Biochemist: The target is a Colicin D immunity protein domain-containing protein from Denitrovibrio: MDVFDKMLKEAIRAARDEDLPDSVLEQIKYIYDNKTKFTDISLIDELVERLEDYEPFADVGCGNESYSTADVKRAVENILSR

The starting antibody Fv, numbered sequentially along each chain, is: VH: QVQLQESGPGLVKPSETLSLTCTVSGGSVSSSNYEWGWIRQPPGKGLEWIGSIYGGRLTDYNPSLKSRVTISVDTSKNQFSLKMNSMTAADTAVYYCARRDLRVVIDSGGKPKQKSDYWGQGTLVTVSS VL: QSALTQPPSVSGAPGQRVAISCTGSSANSRRGHKVHWYQQLPRTAPKLLIYGADRRPSGVPDRFSGSQSGTSASLVITGLQPEDEADYFCQSYDDSLSALVFGTGTKVTVL

Here is the predicted structure of the unmutated complex.
């Protein structure tokens, strides 16, 4: 499974089960549909990691290894700004 | 209103391939707002997710079944289908197709309005010689 | 192995409160993915009853409520009614199986 397939799979799971915002899911679909424009794979890997451990209201305290909605949005913005 | 209807044989011989089709009306099978899935239930037992397809883009299968399962879409007929190879008696079950909503719609009171799913009525598939 | 364990049955008289547990093992989830609940009336397809641990779709009566803490979730039915006699399944994602999984199922009997 390539990294863009994994990205989309995890985004769909997050939307279905963890209330990932519609606007974020639409941006991730855009990245998937235009993957030839997004050549920095390290940024895609980072988004996948954050989606895998996504909790919309994650506590950023010590020992918390989950990612909030804001964390996912920043990873998406980093991809789109390049 | 969206409706889903399973169709296919009710009887399959051991080692043969099951082929089922889900016909979708009142909506588009290619919509990326939905997960289009197959779920089965052995008589008197629990539910098992077989796999799903997301807007015609990506398939995701239960790893325990992945080696013998294929889900595909026919957009011209507004259908999605299940093929399952090497059927055995353990595969006897009611097979459901389902559409699950991927989005959260917030009502005017600030509460989630609905994440609804739609399921077909189910079709019994018996694996017997 | 099922990742989500439920009691096989619970019962109550009309008007009573019943609760159904749904328990994952620590091996099945890092942080306990959100649990959803399905109602299956006799000889019908399952129907989504609760999603995202505690949210009701339109049309589901408010006597149904859900809660979740970690890998343990609960469905509560207050004011039990004869039409609530059904099978109830929890559903979540299991990281170790890489799959959507359903609970073992609970039959609710109205006395």
């Amino acid at each position: 499974m390539d990294v863009f397939d994994k990205m989309l799979k995890e985004a769909i799971r997050a939307a279905r089960d963890e209330d990932l915002p519609d606007s974020v899911l639409e941006q991730i679909k855009y990245i998937y549909d235009n993957k030839t424009k997004f050549t920095d794979i390290s940024l895609i890997d980072e988004l996948v990691e954050r989606l895998e451990d996504y909790e919309p209201f994650a506590d950023v305290g010590c020992g918390n290894e989950s990612y909030s909605t804001a964390d996912v949005k920043r990873a998406v913005e980093n991809i789109l700004s390049r | 209103q969206v409706q889903l209807q399973e169709s296919g044989p009710g009887l399959v011989k051991p080692s043969e391939t099951l082929s089922l089709t889900c016909t979708v009306s009142g909506g588009s099978v290619s919509s990326s707002n939905y997960e289009w899935g197959w779920i089965r239930q052995p008589p008197g037992k629990g539910l098992e997710w077989i796999g799903s397809i997301y807007g015609g883009r990506l398939t995701d299968y239960n790893p325990s079944l992945k080696s013998r399962v294929t889900i595909s879409v026919d957009t011209s007929k507004n259908q999605f289908s299940l093929k399952m190879n090497s059927m055995t008696a353990a595969d006897t079950a009611v097979y459901y197709c389902a559409r699950r909503d991927l989005r959260v719609v917030i009502d005017s009171g600030g509460k989630p309005k609905q994440k609804s799913d739609y399921w077909g009525q189910g079709t019994l598939v018996t694996v017997s010689s | 192995q099922s990742a989500l364990t439920q009691p096989p049955s619970v019962s109550g008289a009309p008007g009573q409160r019943v609760a159904i547990s749904c328990t994952g093992s620590s091996a099945n989830s890092r942080r306990g993915h959100k649990v959803h609940w399905y109602q299956q009336l006799p000889r019908t397809a399952p129907k989504l009853l609760i999603y995202g641990a505690d949210r009701r779709p339109s049309g589901v009566p408010d006597r149904f409520s859900g809660s979740q803490s970690g890998t343990s979730a609960s469905l509560v039915i207050t004011g039990l009614q004869p039409e609530d006699e059904a099978d109830y399944f929890c559903q979540s994602y299991d990281d170790s199986l890489s799959a959507l999984v359903f609970g073992t199922g609970t039959k609710v009997t109205v006395l």

Structural biologist: Every structure and binding outcome here comes from a model, not a measurement.

Biochemist: The first variant pairs HC V104T with LC G32S. The valine rests against target D19; the glycine has no steady contact. Which way would binding move?

Structural biologist: Upward, by prediction, so this becomes the current lead. HC T104 only grazes target D22, and LC S32 makes no lasting contact, leaving the gain unexplained.

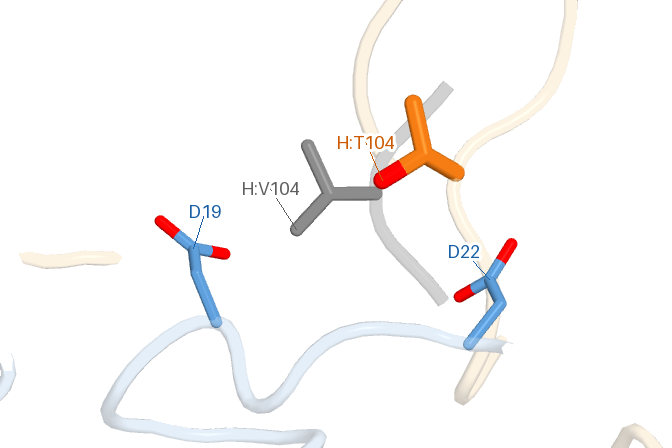
HC V104T near target D19 and D22, with the old side chain gray, the new orange and the target blue. In every panel, a dashed line is a polar contact in that particular model; some don't hold up in repeat predictions, and the text doesn't count them.

Biochemist: HC R57 meets target Y32 and pairs with D33, while LC G52 and L100 graze target D17 and R16. True or false: HC R57G with LC G52Y and L100M would favor binding.

Structural biologist: False; predicted binding falls sharply. The tyrosine and methionine gain contacts, but the glycine has none, and HC K115 loses target A15 and D19. Crowding by the tyrosine or loss of the arginine could be responsible.

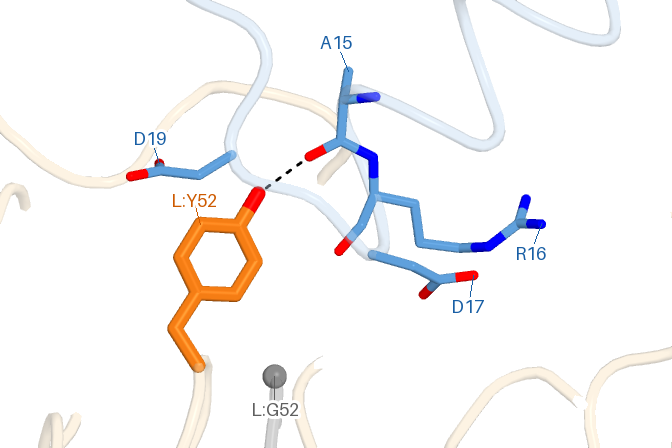
LC G52Y with target A15, R16, D17 and D19.

Biochemist: HC S32 hydrogen-bonds to target K29, HC Y54 contacts target L8, I12 and K29, and LC R31 touches target E55. Are HC S32A, HC Y54F and LC R31S bad news?

Structural biologist: Yes, modelled binding suffers. The alanine loses the side-chain hydrogen bond, the phenylalanine keeps only target I12, and the serine scarcely reaches target E55. These losses may add up.

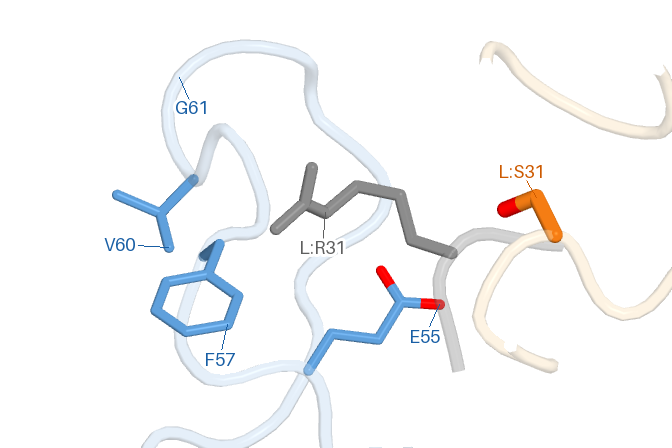
LC R31S with target E55 and F57.

Biochemist: Where would HC K113L with LC K34R and D95S take binding? Only LC K34 has a steady contact, with target E18.

Structural biologist: Upward in the model, and all three carry forward. LC R34 forms salt bridges with target E18 and D19, plus a backbone hydrogen bond; the other two remain out of contact. Charge pairing may help, though its share isn't isolated.

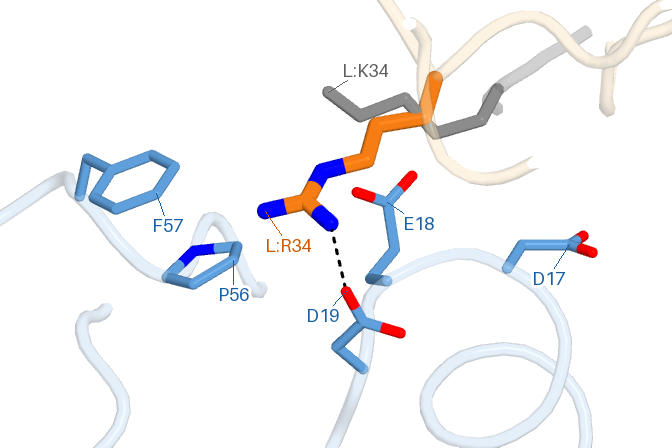
LC K34R with target D17, E18 and D19.

Biochemist: HC P112 brushes target D19, and LC H33 hydrogen-bonds to target R13. True or false: HC P112Y with LC H33F would improve on the current lead.

Structural biologist: False; predicted binding barely changes, so the current lead stays. The rings lie against those same partners, perhaps offsetting the lost hydrogen bond.

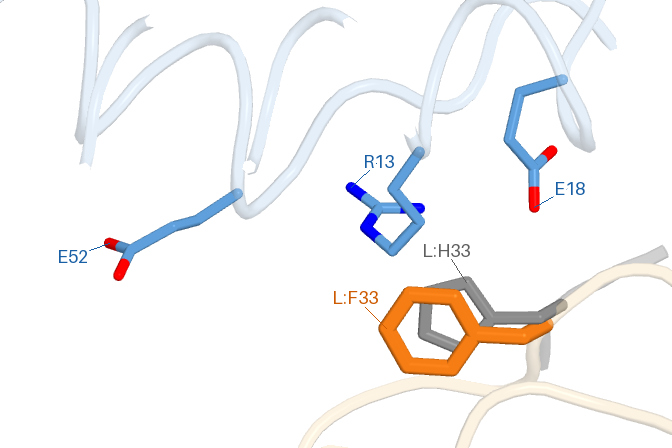
LC H33F with target R13, E18 and E52.

Biochemist: Would HC D60G, HC R103S and LC L100G hurt? The original residues respectively touch target K9, pair with D22 and lean on R16.

Structural biologist: Yes, computed binding drops. Neither glycine holds a contact, and the serine just skims target D22. Shortening all three probably leaves too little contact surface.

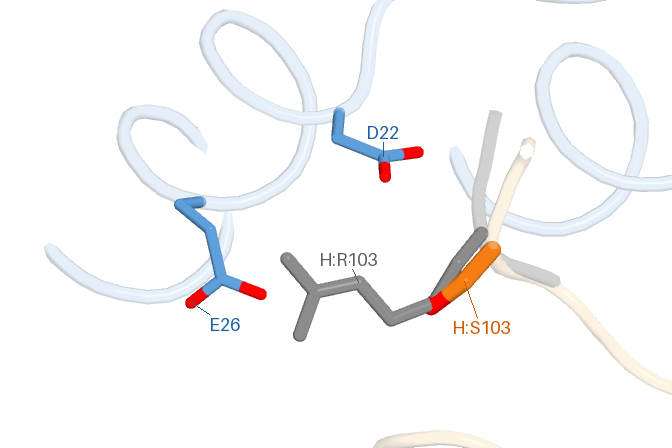
HC R103S with target D22 and E26.

Biochemist: Next are HC I106Y, LC S29I and LC L100V. Only the leucine has a steady partner, target R16. Which way does binding go?

Structural biologist: Up, the model says, making this the current lead. The tyrosine grazes target D19 and P21, the valine grazes R16, and the isoleucine makes no lasting contact. LC S32 now hydrogen-bonds to target D53, so the benefit may be indirect.

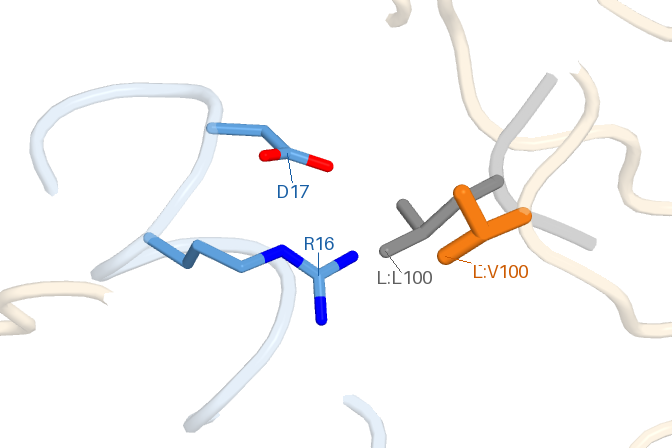
LC L100V with target R16 and D17.

Biochemist: HC E35 pairs with target R16, and LC R34 with target E18 and D19. True or false: HC E35L with LC R34K would favor binding.

Structural biologist: False; expected binding is about level. The lysine keeps only target E18, while the leucine nestles against target I12 and R16. Nonpolar contact may compensate for lost salt bridges.

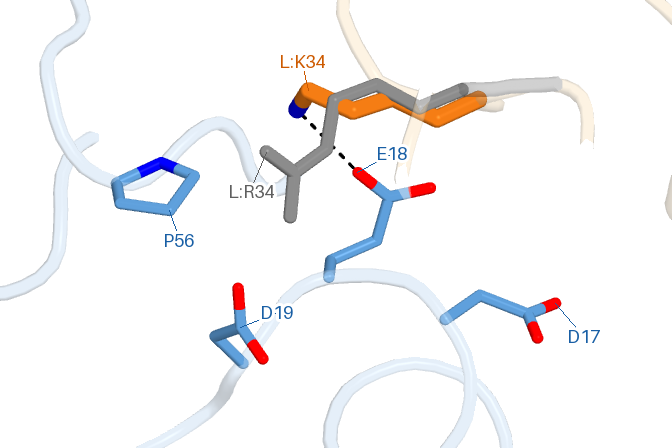
LC R34K with target D17, E18 and D19.

Biochemist: HC R103 bridges target D22 and E26, LC R30 pairs with target D53, and LC Y93 touches target R13. Are HC R103Y, LC R30G and LC Y93F bad news?

Structural biologist: Yes, predicted binding suffers. The tyrosine hydrogen-bonds to target E26 and the phenylalanine adds contact with D17, but both arginines' salt bridges vanish and the antibody shifts position. Losing that charge pairing is a plausible cause.

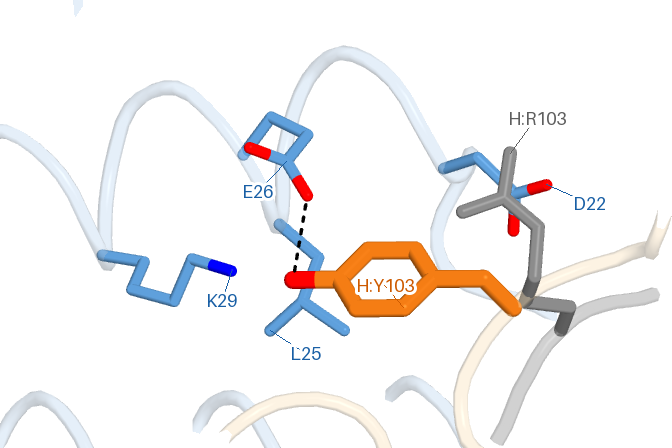
HC R103Y with target D22, L25, E26 and K29.

Biochemist: How would HC T104V with LC R34G move binding? The threonine now hydrogen-bonds to target D19, and the arginine bridges E18 and D19.

Structural biologist: Downward, by prediction. The valine has no steady partner, and the glycine keeps just the backbone bond to target E18. This acidic patch probably needs more side-chain contact.

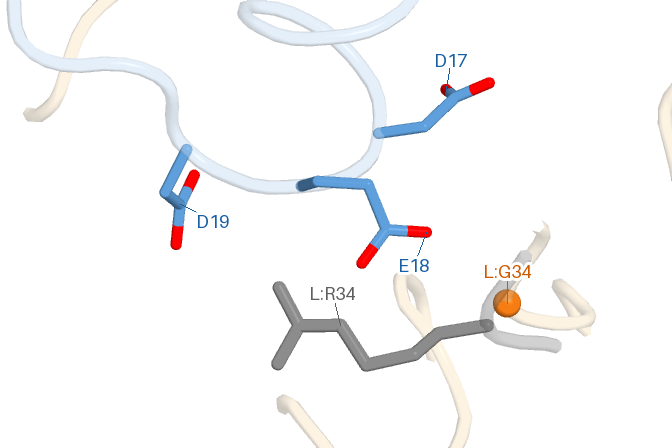
LC R34G with target D17, E18 and D19.

Biochemist: HC L102 touches target I12 and R16, HC R103 pairs with target D22 and E26, and HC Y106 brushes target D19 and P21. True or false: HC L102I, R103Q and Y106F would favor binding.

Structural biologist: False; modelled binding is essentially unaffected. The isoleucine keeps both partners, the glutamine still touches target D22, and the phenylalanine loses contact. The arginine's salt bridges seem dispensable here, although HC D60 gains one with target K9.

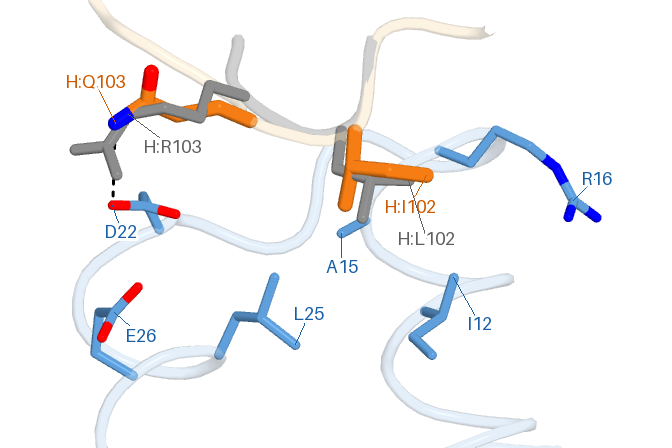
HC L102I and R103Q with target I12, R16, D22 and E26.

Biochemist: Are HC R57K and LC R34L bad news, given the arginines' salt bridges to target D33 and to E18 and D19, respectively?

Structural biologist: No, the prediction is neutral. The lysine only skims target Y32, while the leucine keeps the packing and backbone bond with E18. Covering that glutamate may matter more than matching its charge.

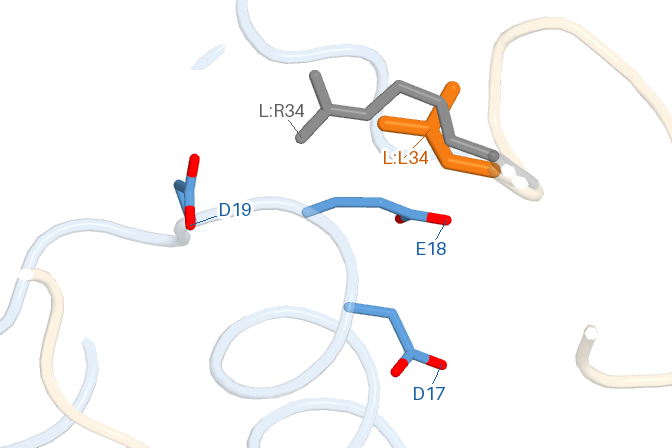
LC R34L with target D17, E18 and D19.

Biochemist: HC E35 pairs with target R16, HC L58 covers target D5, L8 and K9, and LC R30 pairs with target D53. Which direction for HC E35Y, HC L58K and LC R30S?

Structural biologist: Downward in the model. The tyrosine hydrogen-bonds to target R16, but the lysine trades its packing for a salt bridge to D5, and the serine loses D53. Either loss could contribute.

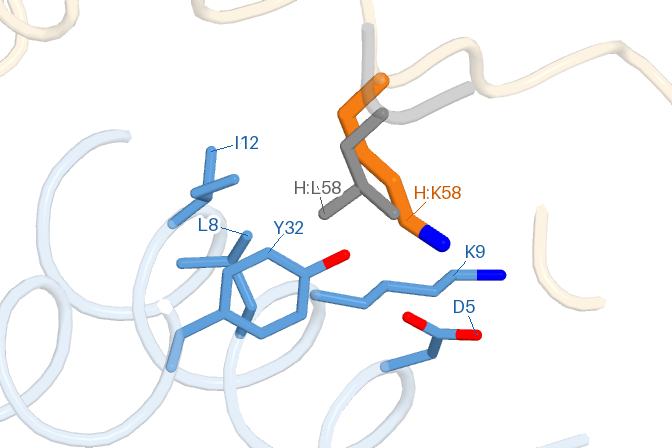
HC L58K with target D5, L8 and K9.

Biochemist: HC D60 touches target K9, LC S32 contacts target D53 and Y54, and LC R34 bridges target E18 and D19. True or false: HC D60S with LC S32E and R34P would favor binding.

Structural biologist: False; predicted binding is much weaker. The glutamate gains hydrogen bonds but sits beside target D53 and E55, where it is probably repelled. Proline, lacking a backbone NH, loses the hydrogen bond to target E18 along with the salt bridges. The serine scarcely reaches target K9.

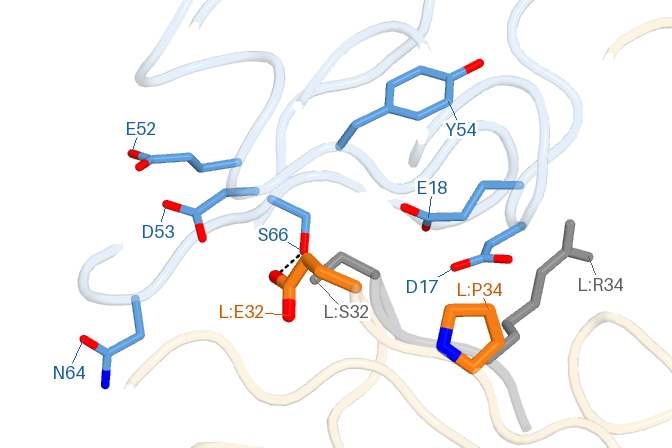
LC S32E and R34P with target E18, D53 and Y54.

Biochemist: Would HC Y54L, T104M and Y106R hurt? The original residues respectively cover target L8, I12 and K29, hydrogen-bond to D19, and graze D19 and P21.

Structural biologist: No, computed binding holds about steady. The leucine lies against target K9 and I12, the methionine brushes D19 and D22, and the arginine finds no partner. Retaining hydrophobic contact with I12 may suffice here.

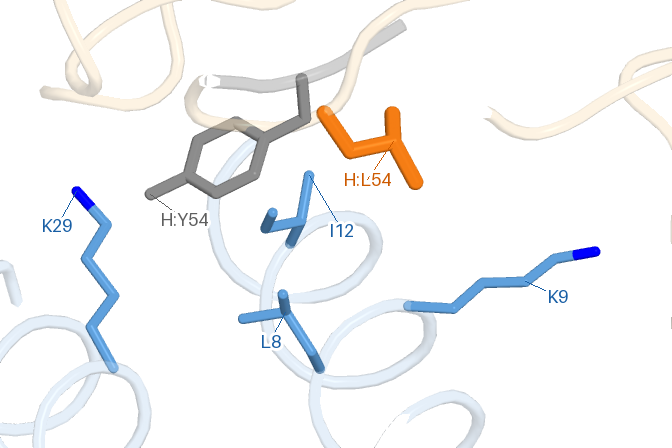
HC Y54L with target L8, K9, I12 and K29.

Biochemist: HC T59 hydrogen-bonds through its backbone to target K9, and HC P112 rests on target D19. Where would HC T59Q and P112Y move binding?

Structural biologist: Essentially nowhere, by prediction. The glutamine keeps the bond, as a backbone contact allows. The tyrosine loses target D19, as does HC K115, suggesting neither contact is critical.

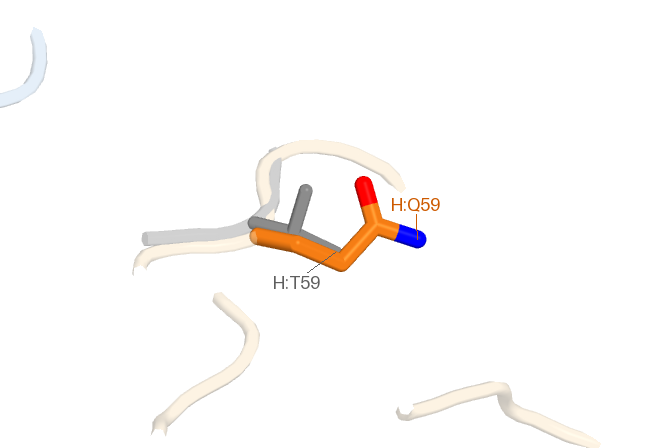
HC T59Q, with no target residue close enough to draw.

Biochemist: HC R100 lies against target R16 despite their like charges, while HC T104 and LC S32 hydrogen-bond to target D19 and D53. True or false: HC R100K, HC T104V and LC S32G would favor binding.

Structural biologist: False; modelled binding declines. The lysine and valine still touch their partners, but the glycine leaves target D53 and Y54 for a backbone bond to R13. Losing both hydroxyls beside aspartates may be the cost.

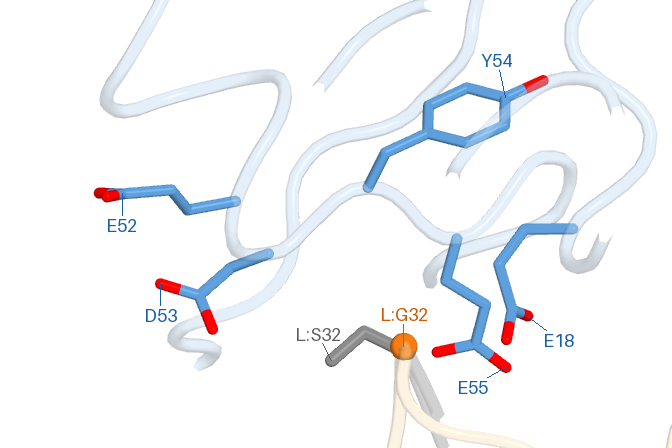
LC S32G with target D53, Y54 and E55.

Biochemist: Are HC Y54E and K115R bad news? The tyrosine covers target L8, I12 and K29; the lysine bonds to the backbone of target A15 and R16 and pairs with D19.

Structural biologist: Yes, expected binding suffers. The glutamate pairs with target K29 but abandons L8 and I12, and the arginine retains only the R16 bond. A charge probably suits that hydrophobic patch poorly.

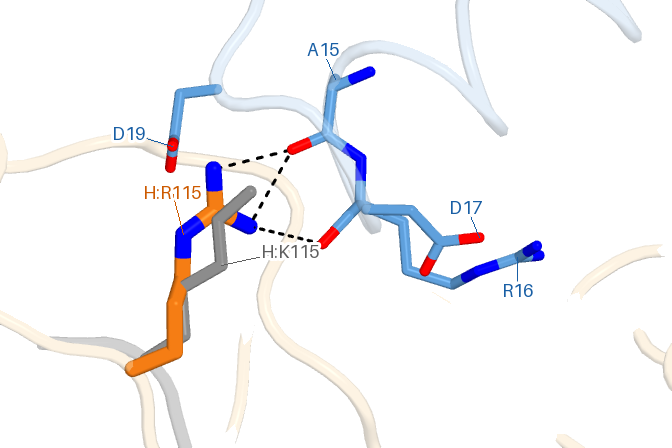
HC K115R with target A15, R16 and D19.

Biochemist: Which design comes out best overall?

Structural biologist: The current lead, carrying HC V104T, I106Y and K113L with LC S29I, G32S, K34R, D95S and L100V. It is predicted to bind far better than the start, with a confidently modelled interface: VH: QVQLQESGPGLVKPSETLSLTCTVSGGSVSSSNYEWGWIRQPPGKGLEWIGSIYGGRLTDYNPSLKSRVTISVDTSKNQFSLKMNSMTAADTAVYYCARRDLRTVYDSGGKPLQKSDYWGQGTLVTVSS VL: QSALTQPPSVSGAPGQRVAISCTGSSANIRRSHRVHWYQQLPRTAPKLLIYGADRRPSGVPDRFSGSQSGTSASLVITGLQPEDEADYFCQSYDSSLSAVVFGTGTKVTVL

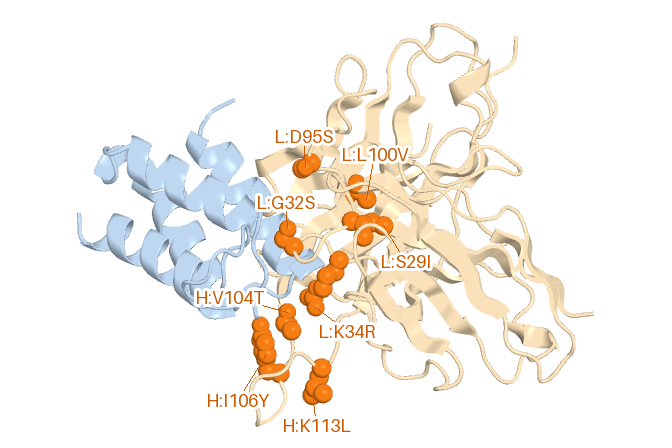
The final complex, with the target pale blue, the binder pale orange and side chains that differ from the start as orange spheres.

Biochemist: What does this target want from a binder?

Structural biologist: Substitutions always come in groups here, so each preference is an inference. The predictions favor hydrophobic side chains at HC 54, 58 and 102, covering target L8, I12 and the stems of K9 and R16. At the acidic patches, they favor LC R30 and a small hydroxyl at LC 32 beside target D53, and a long side chain with a free backbone NH at LC 34 beside target E18.

Some charges look negotiable: leucine is tolerated at HC 35 and LC 34, and glutamine at HC 103. The predictions argue against trimming contact residues to glycine or serine, putting charges at HC 54 or 58, or combining glutamate at LC 32 with proline at LC 34.